The target is a beta-lactamase-inhibitor-like, PepSY-like domain-containing protein from Niastella yeongjuensis, possibly just one domain of it. The site is made mostly of beta strands, where aromatic side chains lie among polar and charged ones. The binder is a nanobody, with residues numbered sequentially along each chain rather than by an antibody scheme.

Target sequence: MEEKIADNVQKKFSKNFPGITGEVWATLRNGYEVVFKNGKVQNRVFLTRKGNIKYQISYYTEAELPADVRKRVKSEFFDYNIFCVQEINYNQAKIYLVTLEDKTTWKVLRLDDNEMEVYKEFVKG

Starting nanobody: QVQLVESGGGLVQPGRSLRLSCAASGYILRFSPVAWYRQAPGKQRELVASIFSDDNTRYADSVKGRFTISRDNGKNTVYLQMNSLKPEDTAVYYCNVDNGLYWGQGTQVTVSS

Here is the predicted structure of the unmutated complex.
């Protein structure tokens, strides 16, 4: 799909995310949405009309989860497999949604700098 | 703004099939975890099927082998193919994006005995 993106927005995107190819853009009322892979991390970035990052959502697996966050999760849920991670960066706040599974349950944990809570929980069967 | 529109529900006899669609506007669904939930009258909302950023899938035990979740990034749509429908599948089905960030309005599925 071909999307017309202002030159200054494209320059700021390329500066913030060098070497990205295959990105998909959408024009929004108040800016842009762009989705792309950066190595093993899948990203969604919302940009202002001037190309500044408004917020970012990153999707990845346990291998890309920061070691300190992984330790916090495993300190309480060591018997669970970390299945996927959604990292949200907004207004300099960072939140992780970590999906765990064991034999009988799925859980989604929400973590910030200070707290870890079970955000969602489901029994498989 | 972001809109999720579910469609494809209806009234069907046991053993028949339906395909639900969740089409998004104002949000690129690629890479987002997307899940179908359902809620029957008097019951809690339950997870039915999920598709994740890498297109791996997960299913509730009650629907494994009968339901298939899939994604079409070109149409910005996620589907739930529901085969061998049973009366206990009767519920309102909801599409959910990014672990609760956006929800659809729901579509009714009724399987009459």
């Amino acid at each position: 799909m071909e999307e017309k993106i202002a030159d200054n927005v494209q320059k700021k995107f390329s500066k913030n995310f060098p070497g990205i190819t295959g990105e998909v853009w959408a024009t929004l009322r108040n800016g842009y949405e762009v989705v792309f892979k950066n190595g093993k991390v899948q990203n969604r970035v919302f940009l202002t009309r001037k190309g500044n990052i408004k917020y970012q959502i990153s999707y990845y697996t346990e291998a890309e989860l920061p070691a300190d966050v992984r330790k916090r999760v495993k300190s309480e849920f060591f018997d669970y497999n970390i299945f996927c991670v959604q990292e949200i960066n907004y207004n300099q706040a960072k939140i992780y949604l970590v999906t765990l599974e064991d034999k009988t349950t799925w859980k989604v944990l929400r973590l910030d700098d200070n707290e870890m809570e079970v955000y969602k929980e489901f029994v498989k069967g | 703004q972001v809109q999720l529109v579910e469609s494809g529900g209806g009234l069907v006899q046991p053993g028949r099939s339906l395909r639900l669609s969740c089409a998004a506007s104002g949000y690129i669904l690629r890479f987002s975890p997307v899940a179908w939930y359902r809620q029957a009258p008097g019951k809690q909302r339950e997870l039915v099927a999920s598709i994740f950023s890498d297109d791996n899938t997960r299913y509730a035990d009650s629907v494994k082998g009968r339901f298939t979740i899939s994604r079409d990034n070109g149409k910005n749509t996620v589907y739930l193919q529901m085969n061998s429908l049973k009366p206990e599948d009767t519920a309102v089905y909801y599409c959910n994006v990014d672990n609760g960030l956006y929800w659809g309005q729901g579509t009714q599925v009724t399987v009459s005995s």

All structures and binding changes described here were predicted by computation, and none was observed experimentally. Each variant was built on the working design, meaning the best so far, and compared with it. Changes always refer to nanobody residues.

## Variant 1: across the three loops

Pro33Leu + Phe52Leu + Leu101Lys scored above the starting design. In CDR1, Leu33 kept proline's contact with the target's Tyr59 and also reached Cys84. In CDR2, residue 52 left the target's Phe83 and Cys84 for Gln42, Tyr59 and Tyr60, hydrogen-bonding to Gln42 through the backbone. In CDR3, Lys101 brushed the target's Tyr55 and Ile57, where leucine had made no lasting contact. All three changes were carried forward, their separate contributions unresolved.

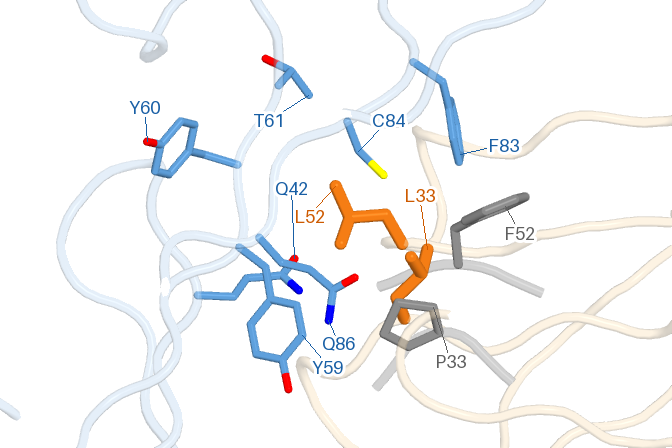
Phe52Leu and Pro33Leu near the target's Gln42, Tyr59, Phe83 and Cys84, with old side chains gray, new ones orange and target residues blue. Throughout, dashed lines are the polar contacts of just the one model drawn; the discussion ignores those that don't recur across predictions.

## Variant 2: position 50

Ser50Gly scored about level with the working design and was not kept. The CDR2 serine had rested against the target's Phe83 and Trp106, and glycine lost both contacts. Nearby Leu52 picked up Phe83, which may have compensated.

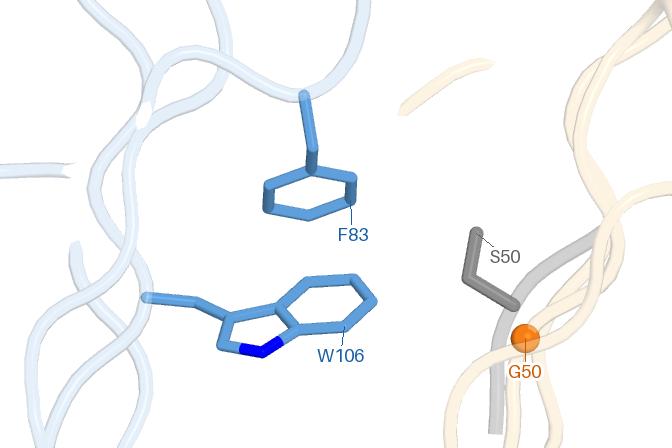
Ser50Gly beside the target's Phe83 and Trp106.

## Variant 3: position 32

Ser32Ala scored above the working design and was adopted. Serine in this CDR1 position had leaned on the target's Tyr59, whereas alanine only grazed Tyr59 and Arg44. Around it, the binder's Tyr27 gained contact with the target's Phe46, Arg30 a backbone hydrogen bond to Arg44, and Leu33 contact with Gln86. The benefit probably came from how the whole loop settled.

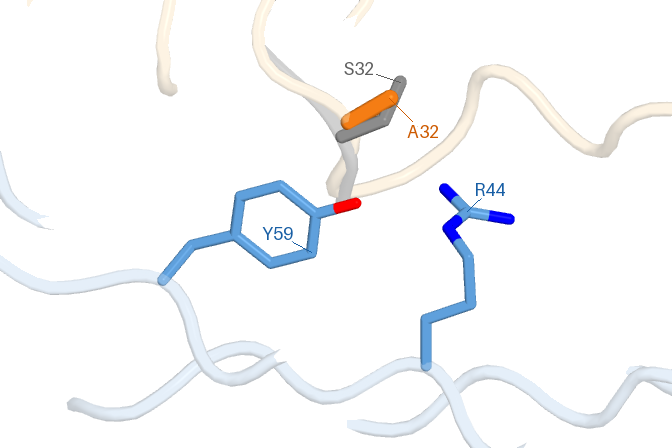
Ser32Ala next to the target's Arg44 and Tyr59.

## Variant 4: position 101

Restoring the original residue with Lys101Leu gave a score below the working design. By now the CDR3 lysine was hydrogen-bonded to the target's Tyr55, while leucine found no stable partner. A long side chain with a polar tip seems to suit this spot, so lysine stayed.

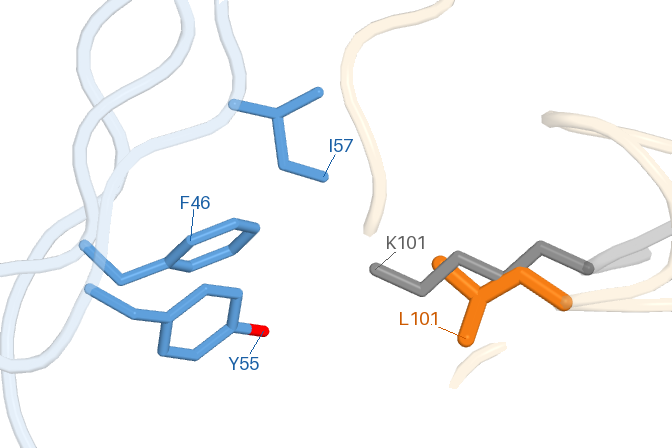
Lys101Leu near the target's Phe46, Tyr55 and Ile57.

## Variant 5: position 34

Val34Thr scored below the working design. Neither residue engaged the target from this CDR1 position, so direct contacts do not explain the drop. Threonine replaces a methyl with a hydroxyl, which may have disturbed the nanobody's own packing. Elsewhere, hydrogen bonds from the binder's Phe31 and Tyr37 to the target's Gln42 and Trp106 disappeared.

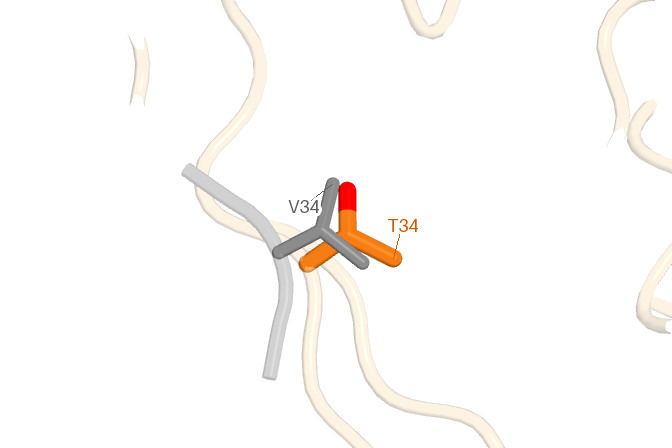
Val34Thr, with no target residue close enough to be drawn.

## Variant 6: position 52

With Leu52Phe, another reversal, the score was essentially unchanged. Phenylalanine gave up leucine's contacts with the target's Gln42, kept Tyr59 and spread over Tyr60, Phe83 and Cys84. Either hydrophobic residue apparently serves here, suggesting that this CDR2 position contributed little to the first variant's gain. Leucine remained.

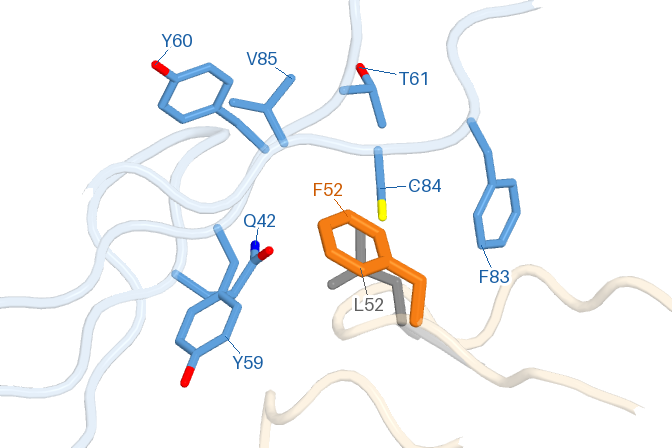
Leu52Phe among the target's Gln42, Tyr59, Tyr60, Phe83 and Cys84.

## Variant 7: positions 32, 50 and 53

Ala32Leu + Ser50Asp + Ser53Asp scored far below the working design. Leu32 pressed against the target's Arg44 and Tyr59, and Asp53 hydrogen-bonded to Gln42. Asp50 kept serine's contact with Phe83 but lost Trp106, and the binder's Tyr27 and Ile28 lost their hold on Phe46 and Glu33, respectively. Crowding in CDR1 and a carboxylate against an aromatic surface are both plausible causes.

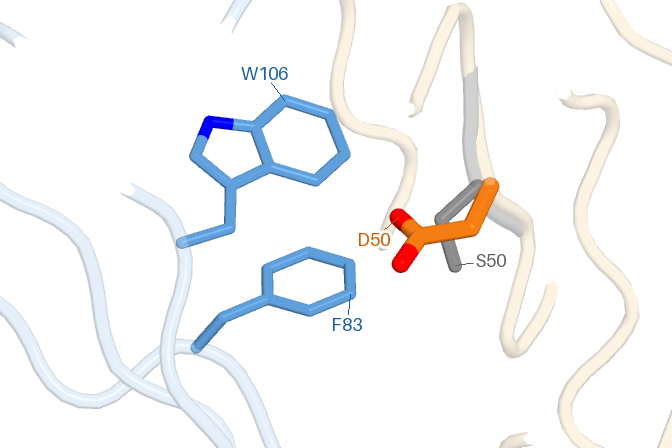
Ser50Asp beside the target's Phe83 and Trp106.

## Variant 8: positions 27, 58 and 99

Tyr27Arg + Arg58Lys + Asn99Met also scored far below the working design. Tyr27 in CDR1 had hydrogen-bonded to the target's Arg44 and lain against it and Phe46. Arginine instead formed a salt bridge with Glu33, but brought positive charge close to Arg44. Lys58 in CDR2 preserved the salt bridge to the target's Glu101, while Met99 in CDR3 traded asparagine's hydrogen bonds to Gln86 and Thr99 for a backbone bond to Lys120. Repulsion and lost polar contacts may both have mattered.

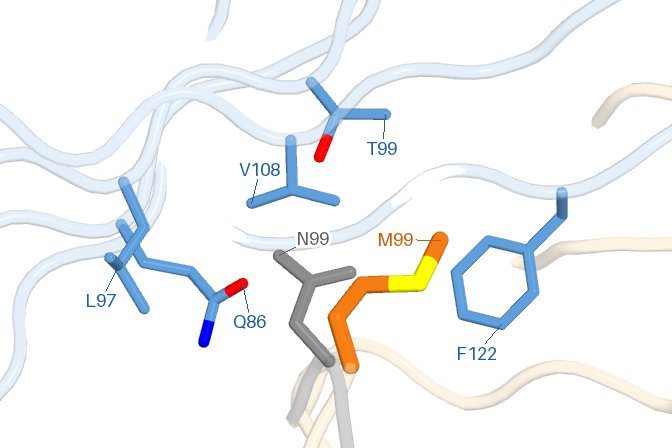
Asn99Met near the target's Gln86, Thr99 and Val108.

## Variant 9: positions 28, 98 and 100

The score for Ile28Val + Asp98Trp + Gly100Ser fell far below the working design's. The complex could not be placed reliably, so the new contacts are unknown. Previously, Ile28 had covered the target's Val24, Trp25, Ala26, Glu33 and Val35, Asp98 had hydrogen-bonded to Tyr59, and Gly100 had skimmed Lys120. Tryptophan may have been too bulky for aspartate's place in CDR3.

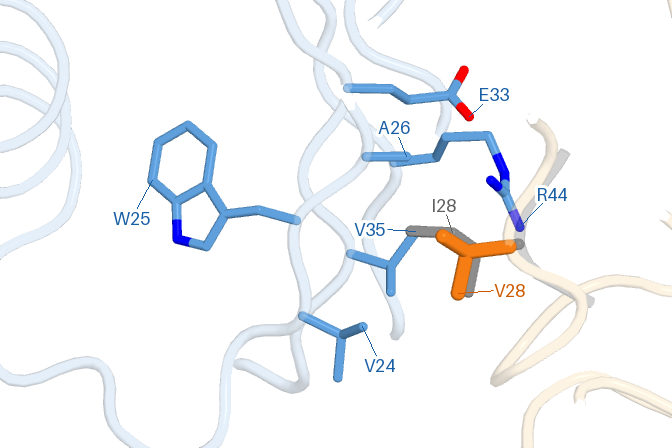
Ile28Val by the target's Val24, Trp25, Ala26, Glu33 and Val35.

## Variant 10: positions 27, 33 and 98

Tyr27Gly + Leu33Pro + Asp98Glu scored far below the working design. Glycine lost the tyrosine's interactions with the target's Arg44 and Phe46, and proline retained Tyr59 and Gln86 but not Cys84. Glu98 had aspartate's charge, yet lost the bond to Tyr59 and only loosely approached Ile57 and Gln86. Side-chain length may matter there, although any of these changes could have contributed.

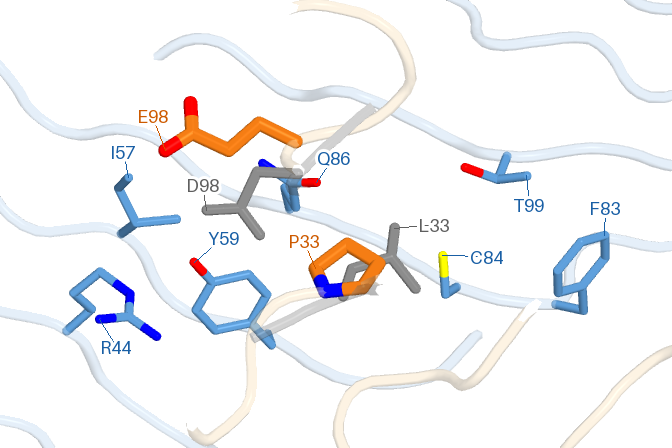
Leu33Pro and Asp98Glu around the target's Ile57, Tyr59, Cys84 and Gln86.

## Variant 11: positions 27, 52 and 56

Tyr27Asp + Leu52Ala + Asn56Leu came in below the working design. Despite its complementary charge, Asp27 made only a backbone hydrogen bond to the target's Arg44, and the ring's packing was gone. Ala52 left the target's Gln42 and Tyr59 for Phe83, which Leu56 in CDR2 also met more firmly than asparagine had. These contacts apparently did not repay the losses.

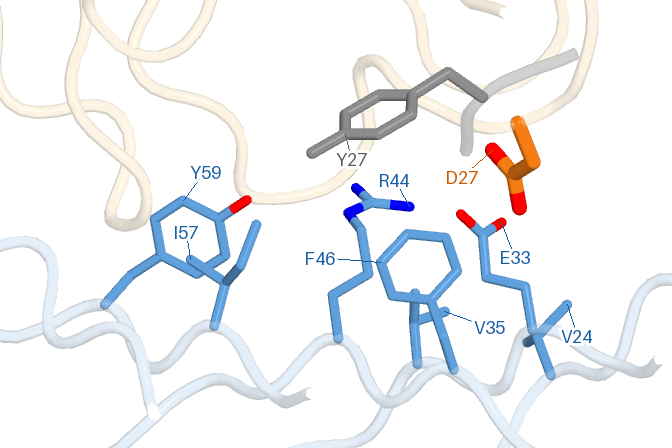
Tyr27Asp near the target's Glu33, Arg44 and Phe46.

## Variant 12: positions 27, 31 and 99

Tyr27Gln + Phe31His + Asn99Met scored far below the working design, and the nanobody shifted on the target. Gln27 had no persistent partner. Phe31 had nestled against the target's Val35, Phe36, Lys37 and Gln42, but the more polar histidine merely brushed Gln42. Met99 spread across Trp106, Val108 and Phe122, again without asparagine's bonds to Gln86 and Thr99. The binder's Ile28 also lost contacts, suggesting that CDR1 had come loose.

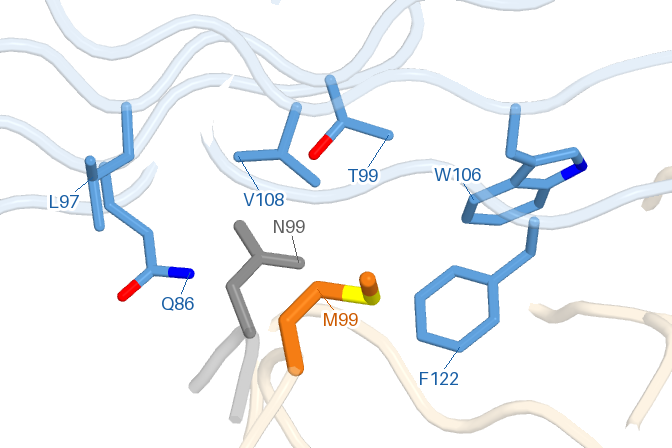
Asn99Met among the target's Gln86, Thr99, Trp106, Val108 and Phe122.

## Variant 13: positions 26, 33 and 98

Gly26Ala + Leu33Arg + Asp98Leu scored far below the working design and gave no trustworthy binding geometry. Gly26 in CDR1 had only skirted the target's Leu28 and Glu33, but Leu33 and Asp98 had both engaged Tyr59. Adding charge to a packed position while removing a hydrogen-bond acceptor could have disrupted that region.

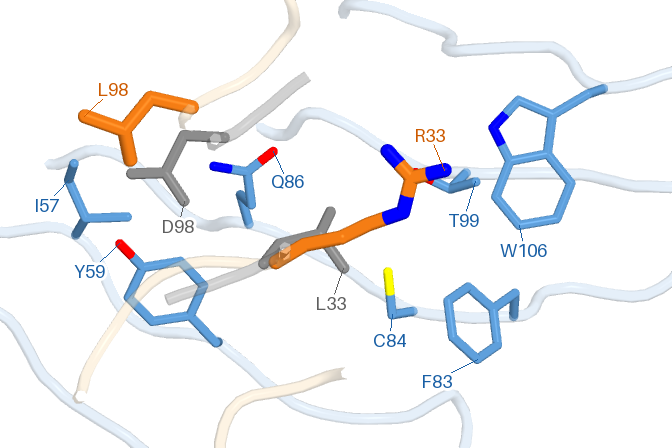
Leu33Arg and Asp98Leu, laid onto the earlier design's pose, near the target's Tyr59, Cys84 and Gln86.

## Variant 14: position 33

On its own, Leu33Phe scored below the working design. Leucine had spanned the target's Tyr59, Cys84 and Gln86, whereas phenylalanine held only Cys84. The larger, rigid ring probably fitted this space less well than a branched aliphatic chain.

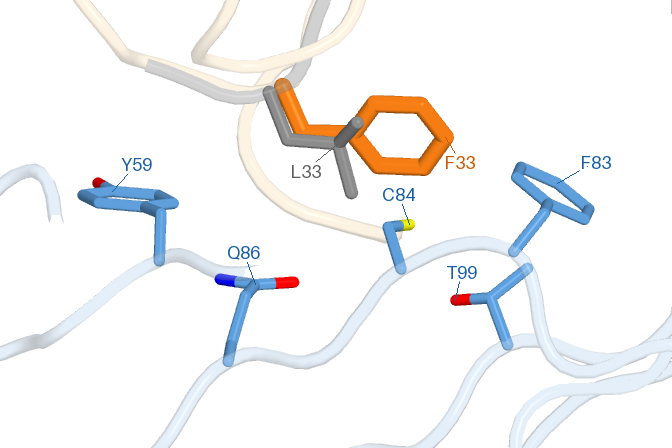
Leu33Phe beside the target's Tyr59, Cys84 and Gln86.

## Variant 15: position 28

Ile28Val scored roughly the same as the working design and was not adopted. Valine lost the target's Val24, Trp25 and Ala26, but kept the packing on Glu33 and Val35 and the backbone bonds to Glu33 and Arg44. Those retained contacts appear sufficient, which points to the CDR3 changes as the likelier problem in variant 9.

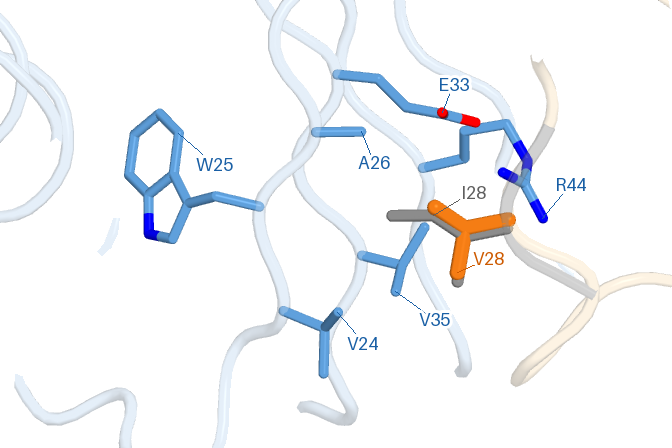
Ile28Val near the target's Val24, Ala26, Glu33, Val35 and Arg44.

## Variant 16: positions 28, 30 and 101

Ile28Val + Arg30Met + Lys101Phe scored far below the working design. Val28 behaved as before, and Met30 in CDR1 kept arginine's backbone bond to the target's Arg44 while adding Val24 and Val35. Phe101 exchanged the hydrogen bond to Tyr55 for packing on Ile57 and Ile88. Losing lysine had already been costly in variant 4, though Met30 may share responsibility.

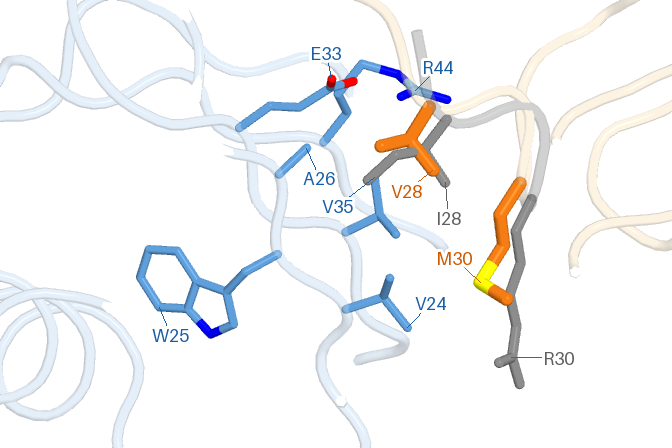
Ile28Val and Arg30Met by the target's Val24, Glu33, Val35 and Arg44.

## The final design

The best design overall was variant 3, carrying Ser32Ala + Pro33Leu + Phe52Leu + Leu101Lys. It scored far above the start, with a confidently predicted interface.

Final nanobody: QVQLVESGGGLVQPGRSLRLSCAASGYILRFALVAWYRQAPGKQRELVASILSDDNTRYADSVKGRFTISRDNGKNTVYLQMNSLKPEDTAVYYCNVDNGKYWGQGTQVTVSS

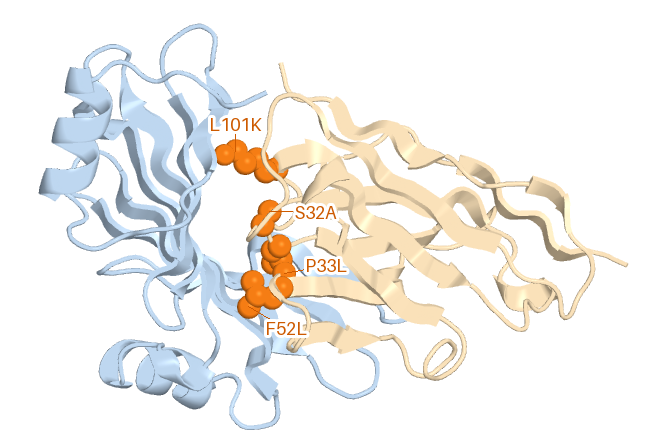
The whole final complex, with the target pale blue, the binder pale orange and side chains that differ from the start as orange spheres.

## What this target wants

The clearest predicted preferences were for alanine over serine at binder position 32, leucine over phenylalanine at 33, valine over threonine at 34, and lysine at 101, within reach of the target's Tyr55. Position 28 accepted isoleucine or valine, 50 serine or glycine, and 52 leucine or phenylalanine.

The predictions also favored keeping the binder's aromatic Tyr27 against the target's Arg44 and Phe46, and Phe31 against Val35 through Lys37. They likewise favored short polar residues in CDR3, with Asp98 bonding to Tyr59 and Asn99 to Gln86 and Thr99. These four were only altered in combination, so their individual importance is less certain. The modelled interface also rested on the binder's Arg58 pairing with the target's Glu101, and on untested framework contacts from Tyr37, Glu46 and Leu47 to Trp106 and the target's C-terminal end.

The predictions argued against trading hydrogen bonds for hydrophobic bulk in CDR3 and, more tentatively, against bulk at binder position 32, charge at 33 or 50, and positive charge beside the target's Arg44.